Redesigning a nanobody against a CoA-binding domain-containing protein

The target is a CoA-binding domain-containing protein from Euzebya.

Target sequence: MAVVGCSTSPMKAAHRIPLMLQQMGYDVRPVHPTATEILGVPAVPTLADLDIVPDLVVVFRPSAEAADVTRQAIWVGAAAVWLQLGITSMEAARLAADAGIDYVEDRCSGVDARSFGIDKRSVA

Starting nanobody, numbered sequentially along the chain: EVQLVESGGGVVQPGGSLRLSCAASGFTFSTNIMYWYRQAAGIERELIASIGPEDYTRYVDSVKGRFTISRDNSENTMYLQMNSLRAEDTGLYYCAKPRPTGDIADIFDRDRNYWGQGTLVTVSS

Here is the predicted structure of the unmutated complex.
Amino acid sequence: MAVVGCSTSPMKAAHRIPLMLQQMGYDVRPVHPTATEILGVPAVPTLADLDIVPDLVVVFRPSAEAADVTRQAIWVGAAAVWLQLGITSMEAARLAADAGIDYVEDRCSGVDARSFGIDKRSVA
Amino acid sequence: EVQLVESGGGVVQPGGSLRLSCAASGFTFSTNIMYWYRQAAGIERELIASIGPEDYTRYVDSVKGRFTISRDNSENTMYLQMNSLRAEDTGLYYCAKPRPTGDIADIFDRDRNYWGQGTLVTVSS
Repeated sequence: MAVVGCSTSPMKAAHRIPLMLQQMGYDVRPVHPTATEILGVPAVPTLADLDIVPDLVVVFRPSAEAADVTRQAIWVGAAAVWLQLGITSMEAARLAADAGIDYVEDRCSGVDARSFGIDKRSVA
Repeated sequence: EVQLVESGGGVVQPGGSLRLSCAASGFTFSTNIMYWYRQAAGIERELIASIGPEDYTRYVDSVKGRFTISRDNSENTMYLQMNSLRAEDTGLYYCAKPRPTGDIADIFDRDRNYWGQGTLVTVSS
């Protein structure tokens, strides 16, 4: 999964939640405009700079940016877009529906991943 | 009803070429993301190429420069042109597209695609 707006600050949800997902065994790829490493793994400036097609894009950016991030996620071939808690966009939802992909807004991906009891390390 | 039907697989020598086709129906072809996957024996399916709106394309490194994904919106058909084929390209090739479910549990678990039946490509001398 790719995490757009992944934070370098350990006290922020945009760092703690991606760390939780990484500890559950998900392959977390941070996207950050300037940082070169987050969570002990390489970070890239944009989604297009990833060397893989992310199956899920998790967004920790303001609602006003959500549609543009969703458009970029669609361009790189993502099958799902997830806007974190407090982040909503009607335009992002329309873009995802038109592209035929899954869309979630205003939910915490770390809490929901834990609630469904899925550990990627055991699903290989 | 979404339907995806692959064709064009066969036996070819190393260095040869094949073009795969995926005939699609049951959705808005030109706006949807579509994929090619392949599966070698004993290995999970791997994504190798994607095509999106305005024909924006992506490839995994192992096929980049050798394979070309494209589509013809007037024929509702996606293609994979495979050049410079190698023995390691042998496998079952699938076309696919995302299958949105609206169920949060599905996002974290398994592949959620519509799948074709697959077409076999064998690269051998």

Every structure and every effect on binding described here comes from computation, not from an experiment.

Q: What is the expected effect of the binder mutations P53H+R99H+P100N+I104S on binding?

A: They are expected to diminish it greatly, so the starting design stays. In that design, binder P53 rests on target I74, P100 on the target's G100 to D102 stretch, and I104 on a patch including target W82 and F116. Polar replacements may suit these largely nonpolar contacts poorly, but the variant cannot be placed reliably enough to tell.

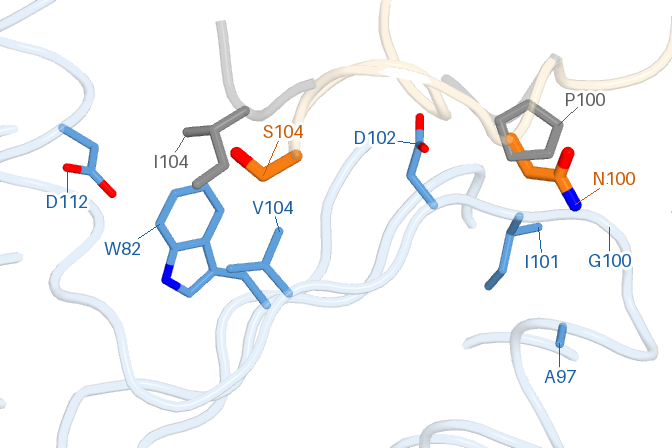
I104S and P100N overlaid on the earlier pose near target W82 and I101, with old side chains gray, new ones orange and target residues blue. Here and below, any dashes link polar atoms that lie close in one sampled model; the description keeps to bonds found in a majority of the models.

Q: Should I expect I33L+Y56F+R58K+P98L to leave binding intact, or change it?

A: Predicted binding stays about the same, and the mutations are not kept. Binder F56 still lies against target W75, L98 against target A79 and I101, and L33 trades target I74 for I101. Binder K58 keeps hydrogen bonds to the target backbone at A48 and L50, though not I52. Similar chemistry seems to preserve most of the fit, although binder P100 and G102 lose contact with target D102.

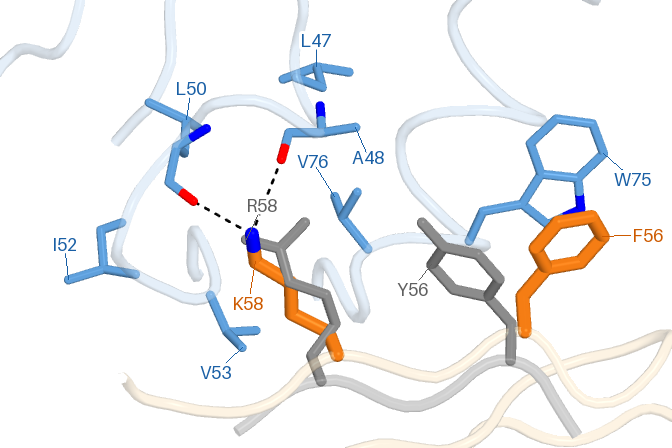
R58K and Y56F beside target A48, L50, I52 and W75.

Q: If we introduce R58S+R112S, should the binder improve?

A: No, expect a steep decline. Binder R58 donates hydrogen bonds to the backbone of target A48, L50 and I52, while binder R112 forms a salt bridge with target D102. Serine is short and uncharged, so it probably does neither job, although the variant's position is uncertain.

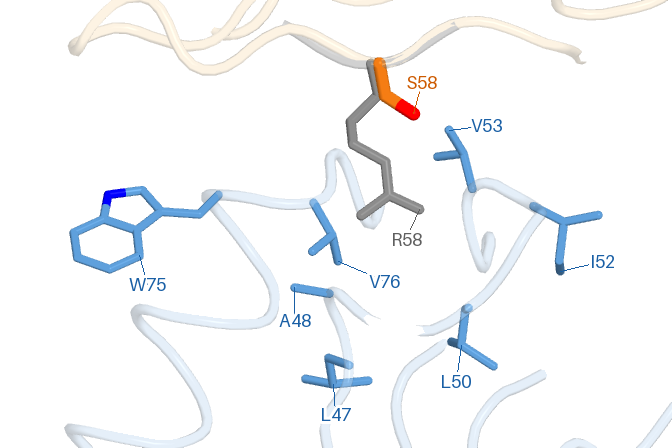
R58S overlaid on the earlier pose near target A48, L50 and I52.

Q: In short, what should N32L+Y56F do to binding?

A: It is expected to weaken binding sharply. No dependable complex emerges. Binder N32 only grazes target D98, A99 and G100, so its contacts offer little explanation. Y56F was tolerated in an earlier round, which casts suspicion on the leucine without isolating it.

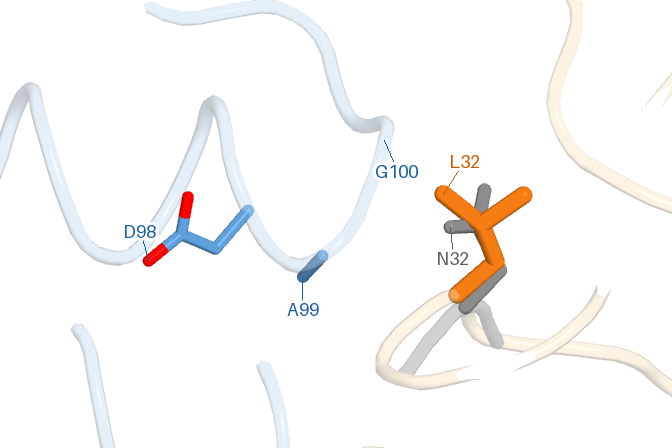
N32L beside target D98, A99 and G100.

Q: Would R58I+P100R leave binding as it is, or change it?

A: The prediction is a large change for the worse. Isoleucine cannot supply binder R58's hydrogen bonds, and arginine replaces a compact proline lying against target G100 to D102. Either loss could matter, but the variant has no reliable placement.

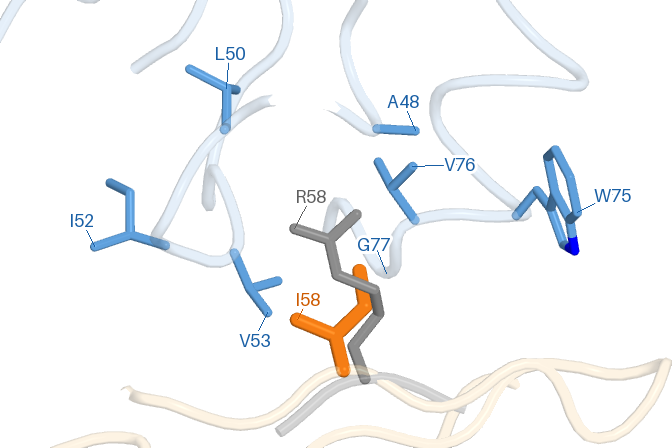
R58I beside target A48, L50, I52 and V76.

Q: Should Y56F+F108L improve the binder?

A: Yes, improvement is expected, and this becomes the best design so far. Binder F56 keeps the contact with target W75. Binder L108 holds on to target W82, D112 and A113, adds I118, and makes a backbone hydrogen bond to target Y26. Next door, binder D109 gains a salt bridge and a hydrogen bond with target K120. The smaller leucine may let this part of the CDR3 loop settle more comfortably.

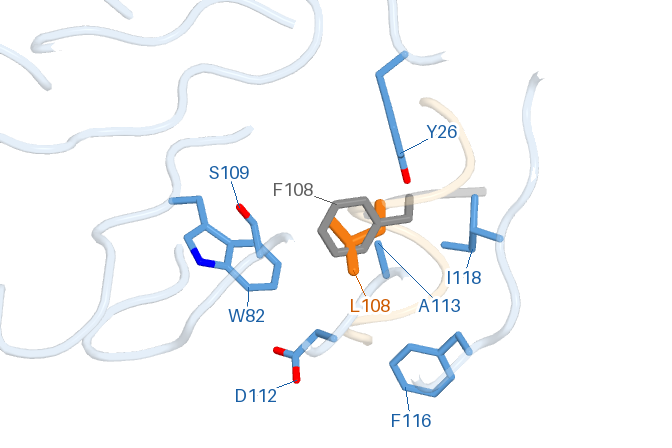
F108L beside target Y26, W82, A113 and I118.

Q: What effect is K97S+D111V expected to have?

A: Much weaker predicted binding, so it is dropped. Binder V111 removes a negative charge near target D55 and touches D55 and A79, which looks helpful. However, binder S97 gives up a faint contact with target G100, I33 loses its backbone hydrogen bond to target A99, and L108 leaves target I118. These losses may outweigh the local gain.

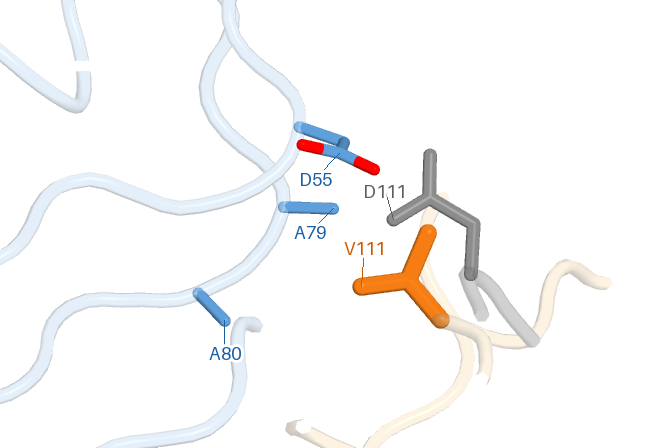
D111V beside target D55, A79 and A80.

Q: Should I expect binding to stay intact with R58L+L108T?

A: No, expect it to be far worse. Leucine cannot reproduce binder R58's hydrogen bonds to target L50 and I52, and threonine offers less nonpolar surface than binder L108 to target W82 and I118. Both explanations are tentative because the modelled complex is unreliable.

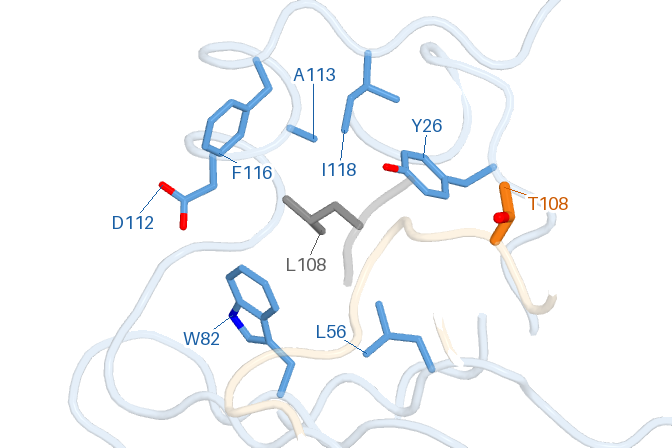
L108T overlaid on the earlier pose near target Y26, W82 and I118.

Q: If we introduce G102M+I107P, should the binder improve?

A: No, a large decline is expected. Binder G102 hydrogen-bonds through its backbone to target D102, and binder I107 sits against target W82 and D102. Losing a flexible glycine and adding a rigid proline may distort CDR3, though where the variant sits is unclear.

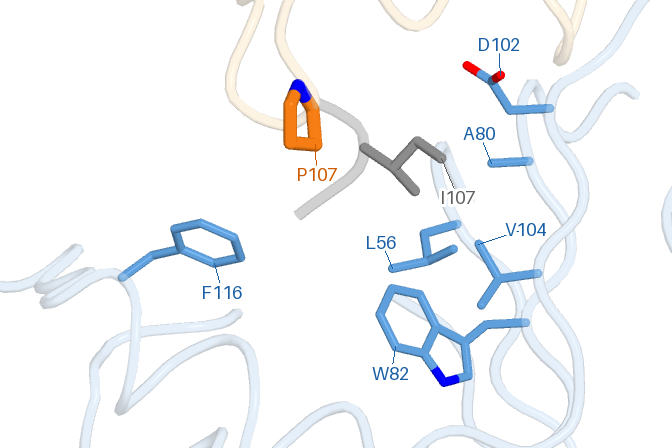
I107P overlaid on the earlier pose near target W82, D102 and V104.

Q: What is the expected effect of I33T+Y35F?

A: Binding is expected to fall greatly. Binder T33 swaps nonpolar contact with target I74 for a hydrogen bond to its backbone. Binder F35 touches target V53 and G77 but lacks the hydroxyl that bonded to G77. These modest changes do not clearly explain so large a drop.

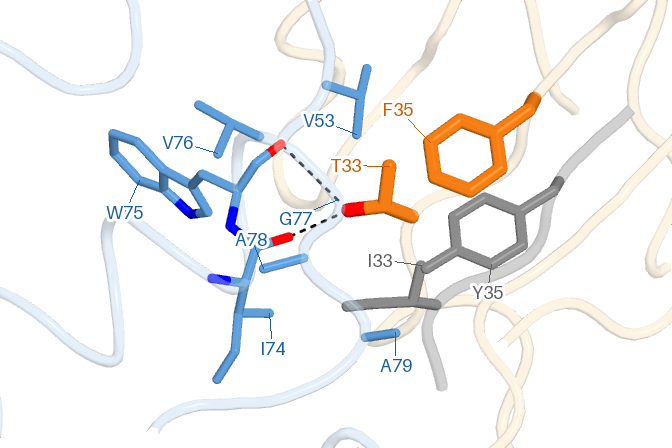
I33T and Y35F beside target V53, I74 and G77.

Q: Would R99F+I107P preserve binding, or change it?

A: It is predicted to change it, much for the worse. Binder R99 only brushes target D102, whereas binder I107 leans on target W82. Both rounds with I107P yield no trustworthy complex, which suggests that proline is unsuitable here without proving it.

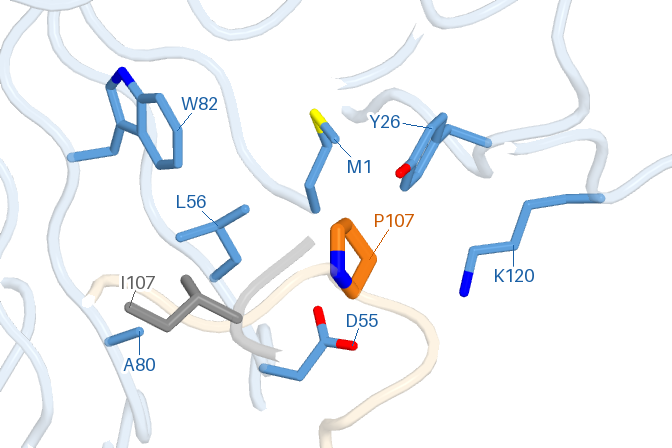
I107P overlaid on the earlier pose near target L56, A80 and W82.

Q: Should we expect Y35L+P98R+D109N+D111G to improve the binder?

A: Yes, improvement is expected, and all four mutations join the best design so far. Binder L35 loses the hydrogen bond to the backbone of target G77, but binder R98 now supplies one while keeping contact with target A79 and I101. Binder N109 hydrogen-bonds to target K120 without the salt bridge, and G111 removes the negative charge near target D55. The arginine's reach and the relieved repulsion may both help, despite binder I33 losing its bond to target A99 and R110 nearing the like charge of target K120.

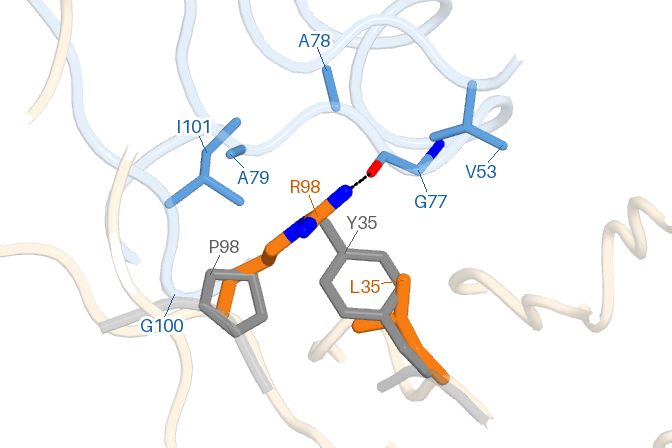
P98R and Y35L beside target G77, A79 and I101.

Q: Briefly, what should N32Q+P100R+T101I+L108F do to binding?

A: It is expected to diminish it greatly, and is not kept. Binder R100 and I101 retain the old contacts, but Q32 no longer rests on target A99. Binder F108 loses target I118 and the hydrogen bond to Y26, while binder N109 loses its bond to target K120. This roughly reverses the changes seen with F108L, so the larger ring may be part of the problem.

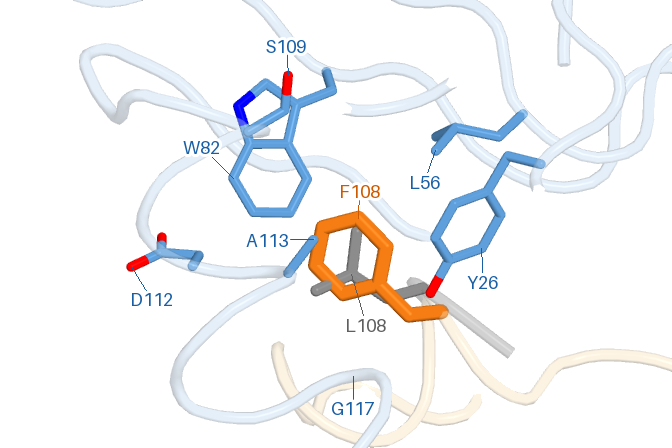
L108F beside target Y26, W82, S109 and G117.

Q: Should I expect I33L+R58H+P100T+N109D to leave binding intact, or change it?

A: Expect a change for the worse. Binder H58 still touches target V76 but loses the hydrogen bonds to L50 and I52, and binder N32 loses its bond to target D98. Binder T100 keeps the proline's contacts, L33 trades target I74 for a backbone bond to A99, and D109 restores the salt bridge with target K120. These gains may not offset histidine's shorter reach.

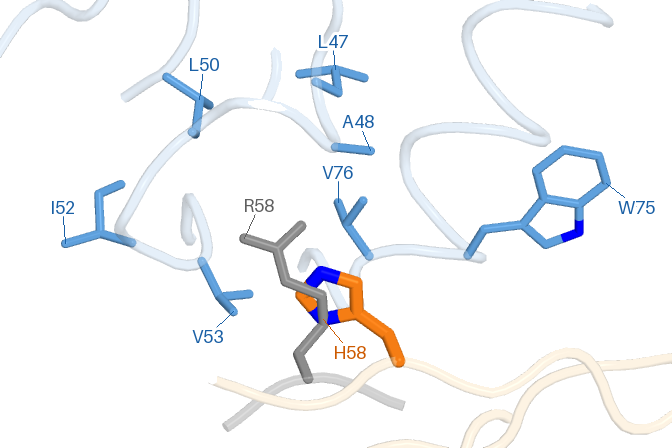
R58H beside target L50, I52 and V76.

Q: Would N32Q+F56Y+R98P+L108F improve the binder?

A: No, expect a sharp decline. Three mutations restore starting residues, but in a changed setting: with binder Y35 already gone, R98P leaves neither side chain able to hydrogen-bond to target G77. That is only a possible cause, since the variant cannot be placed with confidence.

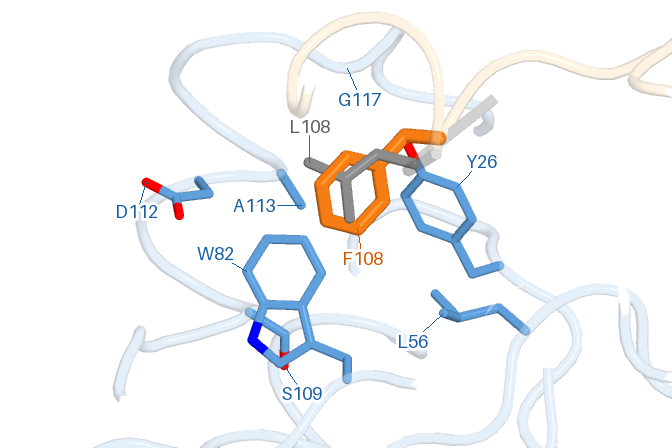
L108F near target Y26, W82, D112 and A113.

Q: What is the expected effect of I33Y+I107Y on binding?

A: It is expected to be far weaker. Binder Y33 gains a hydrogen bond to the backbone of target V76, and Y107 one to target D102. Yet Y107 leaves target W82, binder T31 and N32 lose their bonds to target D98, and Y33 and P53 miss target I74. The bulky rings may push neighbouring contacts apart.

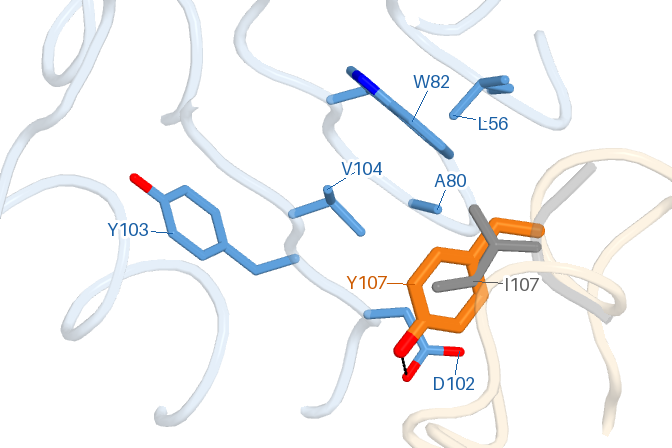
I107Y beside target A80, W82, D102 and V104.

Q: Should I expect I33A+F56V to leave binding intact, or change it?

A: Expect a change for the better, and both mutations are kept. Binder A33 hardly reaches target I74 and G77, while V56 stays against target W75. Around them, binder P53 gains target W75, R58 regains its hydrogen bond to target A48, and R98 adds target A78. Smaller side chains may let the neighbours sit closer.

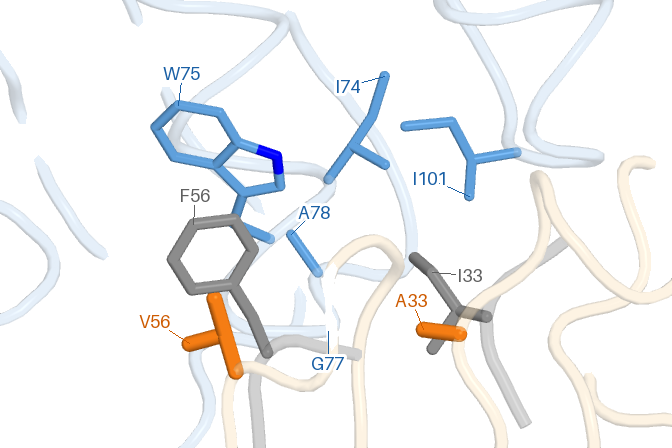
I33A and F56V beside target I74, W75 and G77.

The best design overall carries I33A+Y35L+Y56V+P98R+F108L+D109N+D111G. It is predicted to bind far better than the start, and its interface is modelled with confidence.

Final sequence: EVQLVESGGGVVQPGGSLRLSCAASGFTFSTNAMLWYRQAAGIERELIASIGPEDVTRYVDSVKGRFTISRDNSENTMYLQMNSLRAEDTGLYYCAKRRPTGDIADILNRGRNYWGQGTLVTVSS

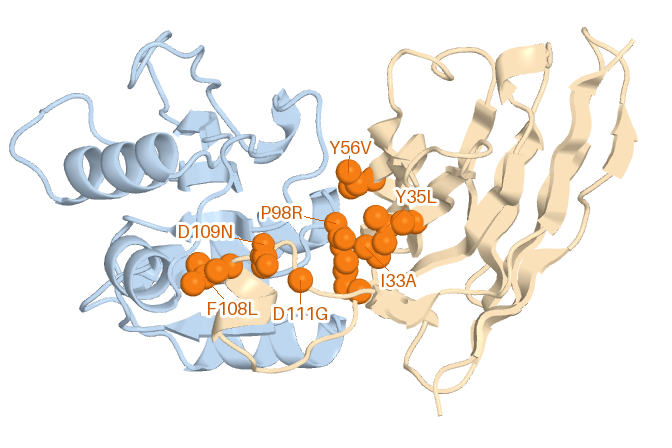
The whole final complex, with the target pale blue, the binder pale orange and side chains that differ from the start as orange spheres.

Against this target, the predictions favor long hydrogen-bond donors that reach its loop backbone: binder R58 for target A48, L50 and I52, and binder R98 for target G77. Lysine appears tolerated at 58, while every variant with a shorter side chain there fares worse. They also favor aliphatic residues at binder 104, 107 and 108 around target W82, with the backbone of binder T101 and G102 bonding to target D102. Compact side chains at binder 33 and 56 suit the surface around target I74 and W75, while polar binder T31, N32 and N109 bond to target D98 or K120.

The predictions argue against polar replacements at binder 104 and 108, proline at 107, bulky rings at 33, 107 and 108, and replacing N32. Because every round combines mutations, these preferences remain inferences.